The starting design is a 66-residue minibinder that lays two helices and an extended N-terminal loop against its target, a ribbon-helix-helix CopG domain-containing protein from Cyanobacteriota.

Target sequence: MNEVQKLAHKVLQRQEESVRFSVTLTKTDNSRLEKLAELMGRSKSAFCGELIAAALNDMEEVIDMPDSNTNASLPSAKEYAEAFSGIREKLTEGHRAMLTAHCHTSDYTTTTSELAKAAGYGHFGAVNLQYARLGTMLADYLNWSLPKHSDGSPFPTALLVKWSFEDVWYCTLHPQVTKALKIAGLVED

Starting binder: KFEDENGMFIRFDDELLRLMEELVDVLEARGIGIGDVIDEFFREAEGSIGPEAIKAAIRKLIEKYQ

Computed backbone of the complex, before any changes:
């Protein structure tokens, strides 16, 4: 079941709890909404409710990710350095290439597509998988609980990076991680 | 469709993490690093980053290499 189908189900469940309010749209956006609602076999009002609920779910993901990445929940730079040193023989060429490239970006911030290119991967999702694997390895070494989303699901990449959304998703290495990589000798100063 | 490739990430759950660990174990038994199968992995997922497609791809790779 896709997110739109899940949303439609929730909207039907909420009829007893519904509230009404008004919004103002540009004429262009109103025309777009009317056309899409008709194509989907929905009234404008029902379709708008479905879109808003989906957008709220997406926004909650973004807010949840920044909350999950607080410095208070992360190992120290020394602890990261010990972990990187302890797992050094398990690090792949891909891990090293991604970390090196990431450390050379402005403010340690880049996209998964740029990191995939630097590591020679054909798909940006490879960066997600490799950073998730690396986060899990570090947490296991330190006996550290993996970061979690607000719904309790694991968020292993958040041990390495803070995710932020502008026009696309960006990942920023935590300061403790960048310092630890230099201490462990995995990245040059 | 997929907004753009630069910003997407994979959302993990406990099952996906467990499947990843199992795949790593199977590959290590054959002397293969997970990096060596990354492109095959995403071919099996048909380019998807949805959690169910990713799990299905991992199960197929575990079966292939075990």

The binder's Ile10, Phe12, Met20, Phe41 and Phe42 gather around target Leu129, while its Phe9 rests against target Trp163 and Trp169. All structures and outcomes here are computed predictions, with nothing measured at the bench.

## Position 35

What does Gly35Asp do in the binder's second helix? The modelled interface improves. Glycine only grazes target Tyr121 and Gln130, whereas aspartate hydrogen-bonds to both, to Thr92 and to the backbone of Gly94. This cluster of donors seems well suited to a carboxylate, and Asp35 joins the best design so far.

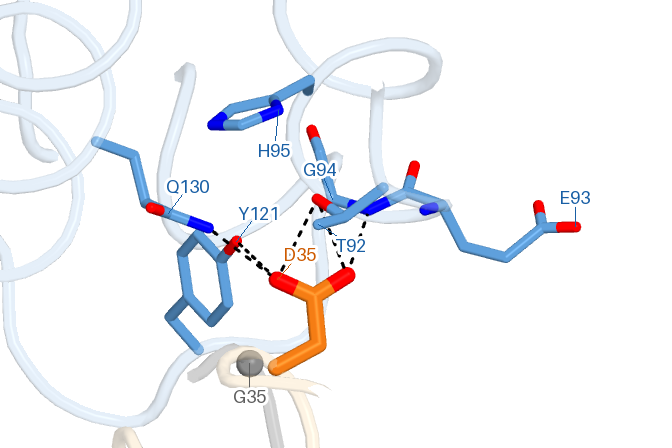
Gly35Asp near target Thr92, Gly94, Tyr121 and Gln130, with the old side chain gray, the new one orange and target residues blue. Each close-up shows one of several predicted models, with close polar atoms joined by dashes; the text follows the consensus of the predictions, so the two can differ.

## Position 17

How does Leu17Glu fare in the first helix? It is predicted to diminish binding. Leucine packs against target Pro154, but glutamate merely brushes Thr136, probably because a charge suits that nonpolar contact poorly. The pose shifts, binder Arg11 loses its hydrogen bond to target Ser153, and binder Val24 leaves target Arg133. Leucine stays.

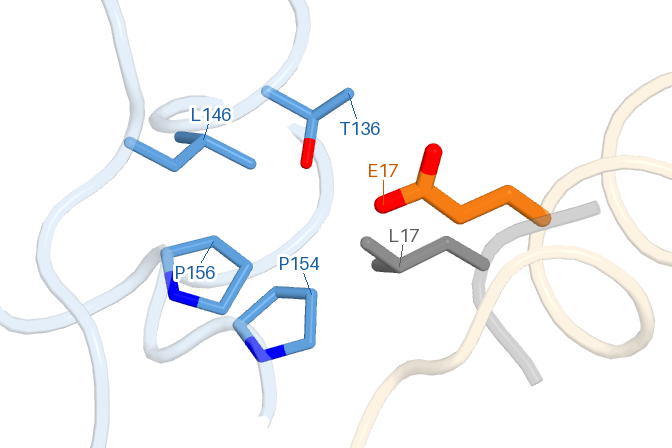
Leu17Glu with target Thr136, Pro154 and Pro156.

## Positions 24 and 38

What happens when Val24Leu and Ile38Gln come together? The modelled interface deteriorates sharply, and neither is kept. Leu24 meets target Arg133 as valine does, while Gln38 retains target Tyr121 and Gln130 but loses Ala126. Burying a polar amide in place of isoleucine may be costly, though this step cannot separate the two substitutions.

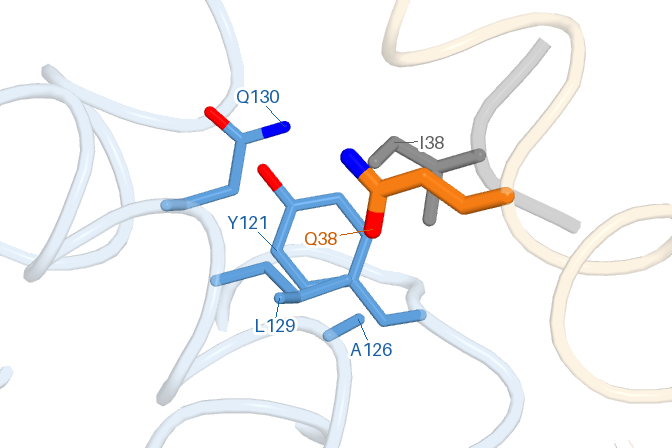
Ile38Gln among target Tyr121, Ala126, Leu129 and Gln130.

## Position 5

Does Glu5Tyr matter in the N-terminal loop? Predicted binding is essentially unchanged. Glutamate skims target Ser113 and tyrosine skims Trp169, so neither seems to contribute much. The best design so far keeps Glu5.

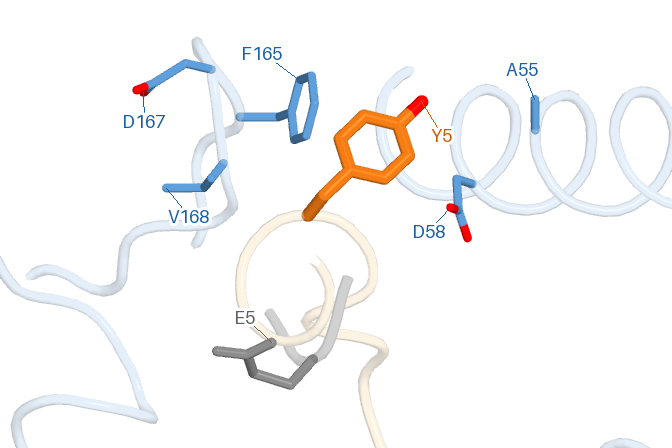
Glu5Tyr near target Phe165, Asp167 and Val168, with the old binder laid onto the new pose.

## Positions 5 and 10

And Glu5Gly together with Ile10Leu? The pair is computed to be about neutral and is left behind. Position 5 remains marginal. Leu10 gives up isoleucine's packing against target Leu129, but stays against Asn128 and forms a backbone hydrogen bond to it, perhaps an even trade.

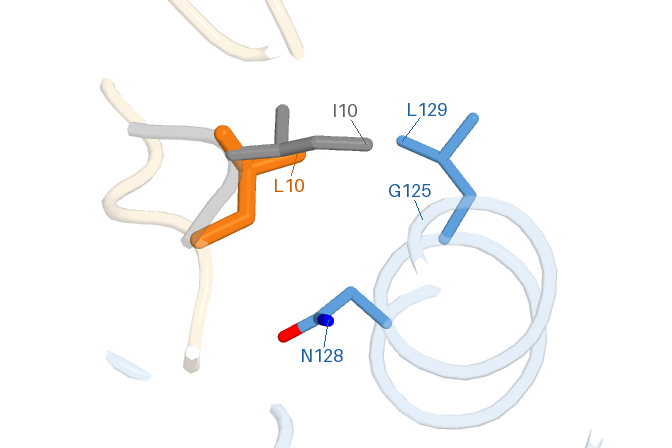
Ile10Leu beside target Gly125, Asn128 and Leu129.

## Threonine at 35

What follows from Asp35Thr, an exchange between small polar residues? This variant is expected to be a far weaker binder. Aspartate bonds to target Thr92, Gly94, Tyr121 and Gln130, but with threonine the binder cannot be placed reliably, so its contacts are unknown. A lone hydroxyl presumably cannot replace the carboxylate, which stays.

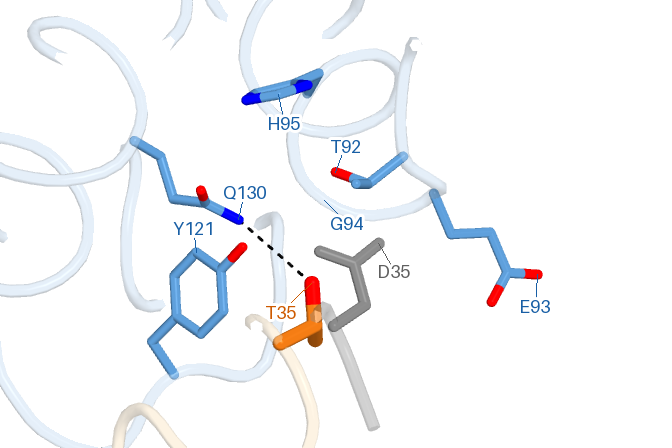
Asp35Thr with target Thr92, Gly94, Tyr121 and Gln130.

## Positions 24 and 35

Where do Val24Tyr and Asp35Leu take the design? Together they are computed to be highly unfavorable and are dropped. Tyr24 still lies against target Arg133 and adds a hydrogen bond to Gln130. Leu35 touches target Gly94 and Tyr121 without aspartate's hydrogen bonds, and binder Ile38 loses Tyr121. The missing polar network is the likelier cause, although Tyr24 may contribute.

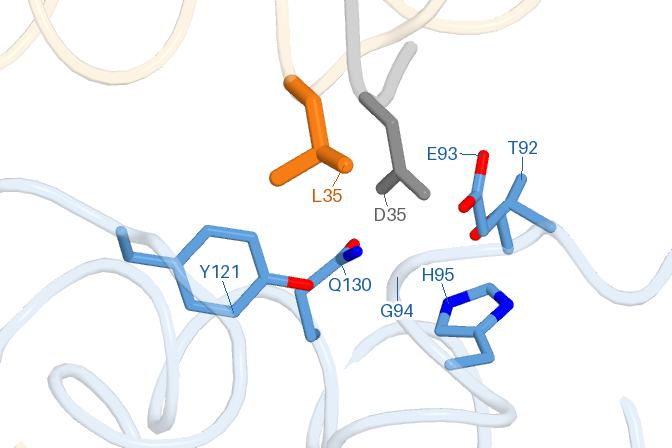
Asp35Leu beside target Thr92, Gly94, Tyr121 and Gln130.

## Positions 1 and 42

What about Lys1Glu with Phe42Leu? They are predicted to diminish binding greatly, so neither carries forward. Position 1 has no steady target contact either way. Phe42 spans target His123, Gly125, Ala126 and Leu129, while leucine reaches only His123, and binder Asp39 loses its bond to the backbone of target Gly122. Losing the broad ring plausibly explains the result.

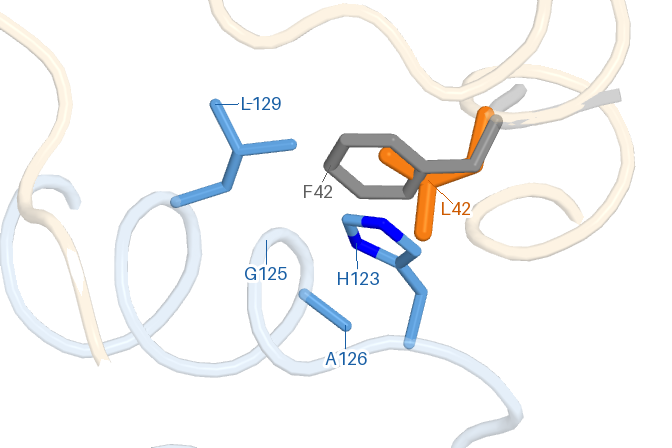
Phe42Leu with target His123, Gly125, Ala126 and Leu129.

## Positions 9 and 50

How do the loop substitutions Phe9Pro and Gly50Glu turn out? The result is expected to be a stronger binder and becomes the best design so far. Proline rests on target Trp163 and Trp169 just as phenylalanine does, and position 50 makes no lasting contact before or after. These contacts alone do not explain the gain.

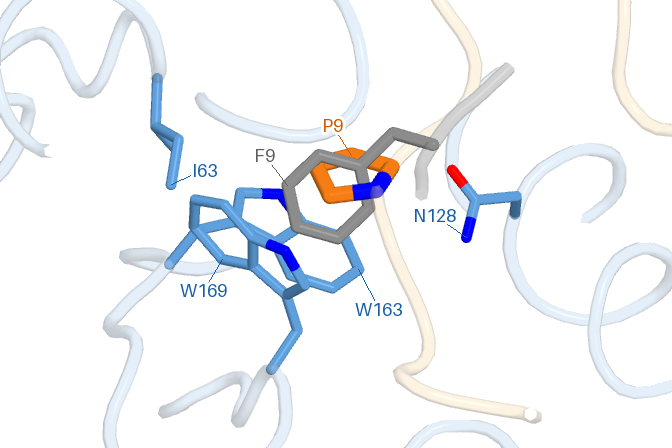
Phe9Pro beside target Trp163 and Trp169.

## Positions 12 and 34

What comes of combining Phe12Trp and Ile34His? The modelled interface deteriorates, and both are set aside. Trp12 keeps phenylalanine's target partners, Leu129, Ala132 and Pro156, and His34 turns a faint contact with target Gln130 into a hydrogen bond. However, binder Ile10 loses target Leu129. The larger ring may crowd its neighbor, but either substitution could be responsible.

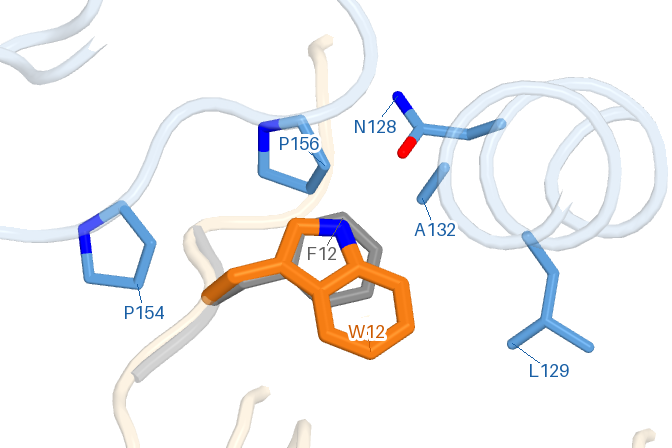
Phe12Trp among target Leu129, Ala132 and Pro156.

## Position 20

What does Met20Tyr change in the first helix? It is predicted to boost binding and is kept. Tyrosine preserves methionine's packing against target Leu129 and Arg133 and adds a hydrogen bond to Gln130, while binder Leu17 gains target Pro156. A ring tipped with a hydroxyl seems to fit this nonpolar patch and its polar edge.

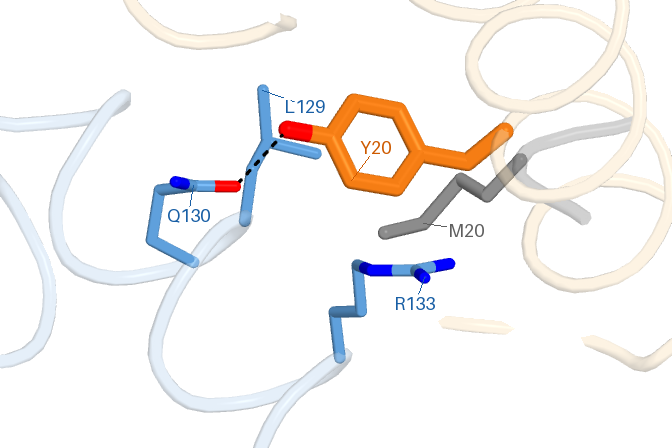
Met20Tyr with target Leu129, Gln130 and Arg133.

## Position 1

Does Lys1Ser make a difference? The modelled interface holds about level. Neither residue settles against the target, as is common at a chain's end, and Lys1 remains.

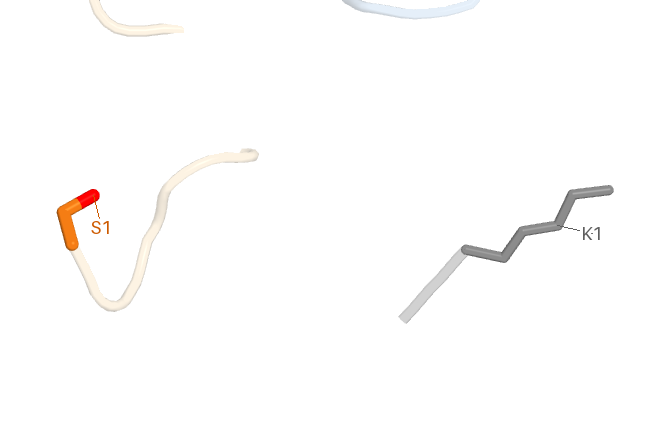
Lys1Ser, with the old binder laid onto the new pose and no target residue close enough to draw.

## Position 9

What if Pro9Phe restores the aromatic ring while Glu50 stays? The reversal is computed to be unfavorable. Both residues contact target Trp163 and Trp169, but with phenylalanine, binder Arg11 loses its hydrogen bond to target His149. This isolates a benefit of proline, which is retained; its restricted backbone may hold the loop in a useful shape.

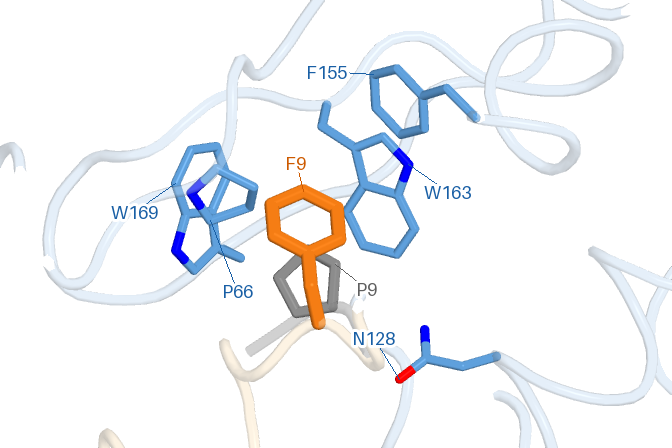
Pro9Phe near target Phe155, Trp163 and Trp169.

## Aspartate at 5

How does shortening an acid, Glu5Asp, play out? The variant is expected to bind about as well, and Glu5 stays. A glancing contact with target Val168 gives way to one with Phe124, again suggesting a peripheral position.

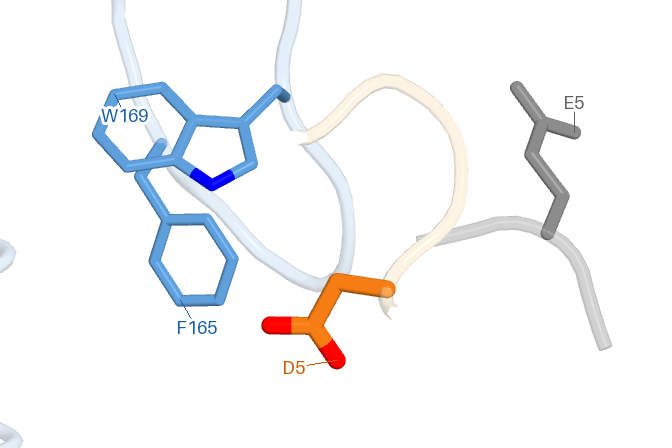
Glu5Asp near target Phe165 and Trp169, with the old binder laid onto the new pose.

## Position 49

What does Ile49Phe do in the loop after the second helix? It yields what is expected to be a weaker binder. Phenylalanine adds target His123 to the existing Phe124 contact, and binder Ile38 gains target Gln130. Yet binder Gly47 loses its backbone hydrogen bond to His123, and binder Ile10 loses target Gly125. The bulk may displace nearby backbone, and isoleucine stays.

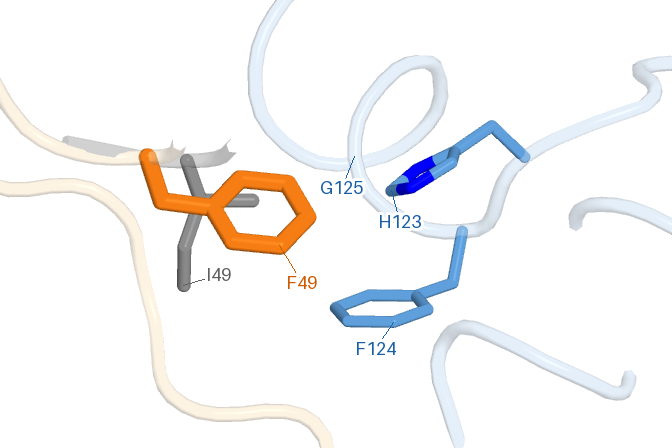
Ile49Phe beside target His123, Phe124 and Gly125.

## Positions 11 and 14

How does the design respond to Arg11Lys and Asp14Pro? Its modelled interface deteriorates severely, and both are discarded. Lysine keeps the salt bridge to target Asp151 but lacks arginine's hydrogen bonds to His149 and Ser153. Pro14 sits more closely against target Pro154, while binder Ile10 and Leu17 lose target Gly125 and Pro156, respectively. Losing arginine's branched tip, constraining the first helix, or both could account for this.

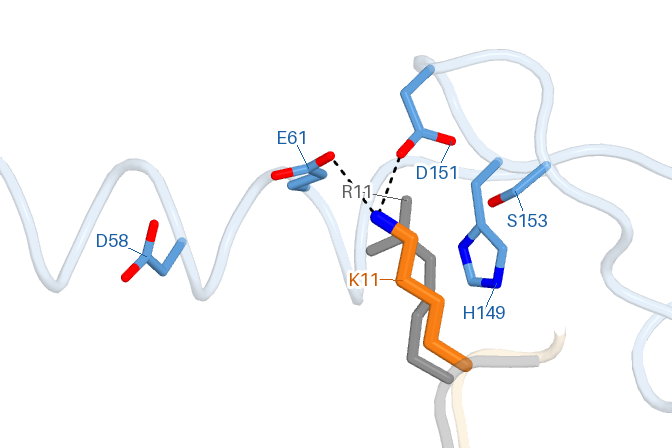
Arg11Lys with target His149, Asp151 and Ser153.

## Positions 33 and 41

What is the effect of Gly33Ser with Phe41Leu? The pair is computed to be favorable and carries forward. Ser33 now grazes target Thr92, and Leu41 maintains the contact with target Leu129. Binder Ile38 and Asp39 gain packing against target Gln130 and Tyr121, respectively. The second helix may seat more snugly, though neither substitution can take sole credit.

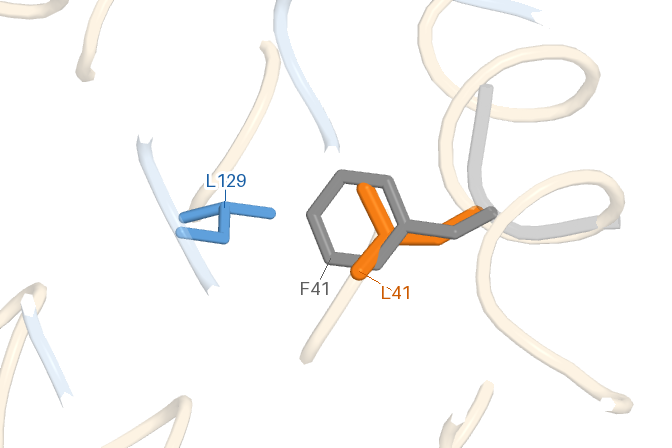
Phe41Leu beside target Leu129.

## What this target wants

The best design overall carries Phe9Pro, Met20Tyr, Gly33Ser, Gly35Asp, Phe41Leu and Gly50Glu. Its interface is confidently modelled, and it is expected to be a far stronger binder than the start.

Final binder: KFEDENGMPIRFDDELLRLYEELVDVLEARGISIDDVIDELFREAEGSIEPEAIKAAIRKLIEKYQ

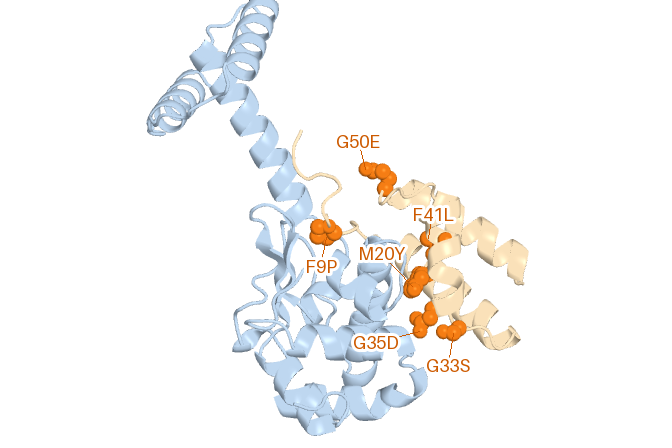
The whole final complex, with the target pale blue, the binder pale orange and side chains that differ from the start as orange spheres.

The predictions favor a nonpolar core around target Leu129, supplied by binder Ile10, Phe12, Tyr20, Ile38, Leu41 and Phe42, with Tyr20 also bonding to target Gln130. Polar anchors flank it: binder Asp35 engages target Thr92, Tyr121, Gln130 and nearby backbone, while binder Arg11 engages target His149, Asp151 and Ser153. They also favor proline at binder position 9 against the target's tryptophans, leucine at 17 against its prolines, and isoleucine at 49 against its Phe124.

The predictions argue against giving up the binder's carboxylate at 35, placing an acid at 17, or using phenylalanine at 9 or 49. Paired substitutions suggest, less certainly, avoiding lysine at 11, tryptophan at 12, glutamine at 38 and leucine at 42. Positions 1 and 5 appear to matter little.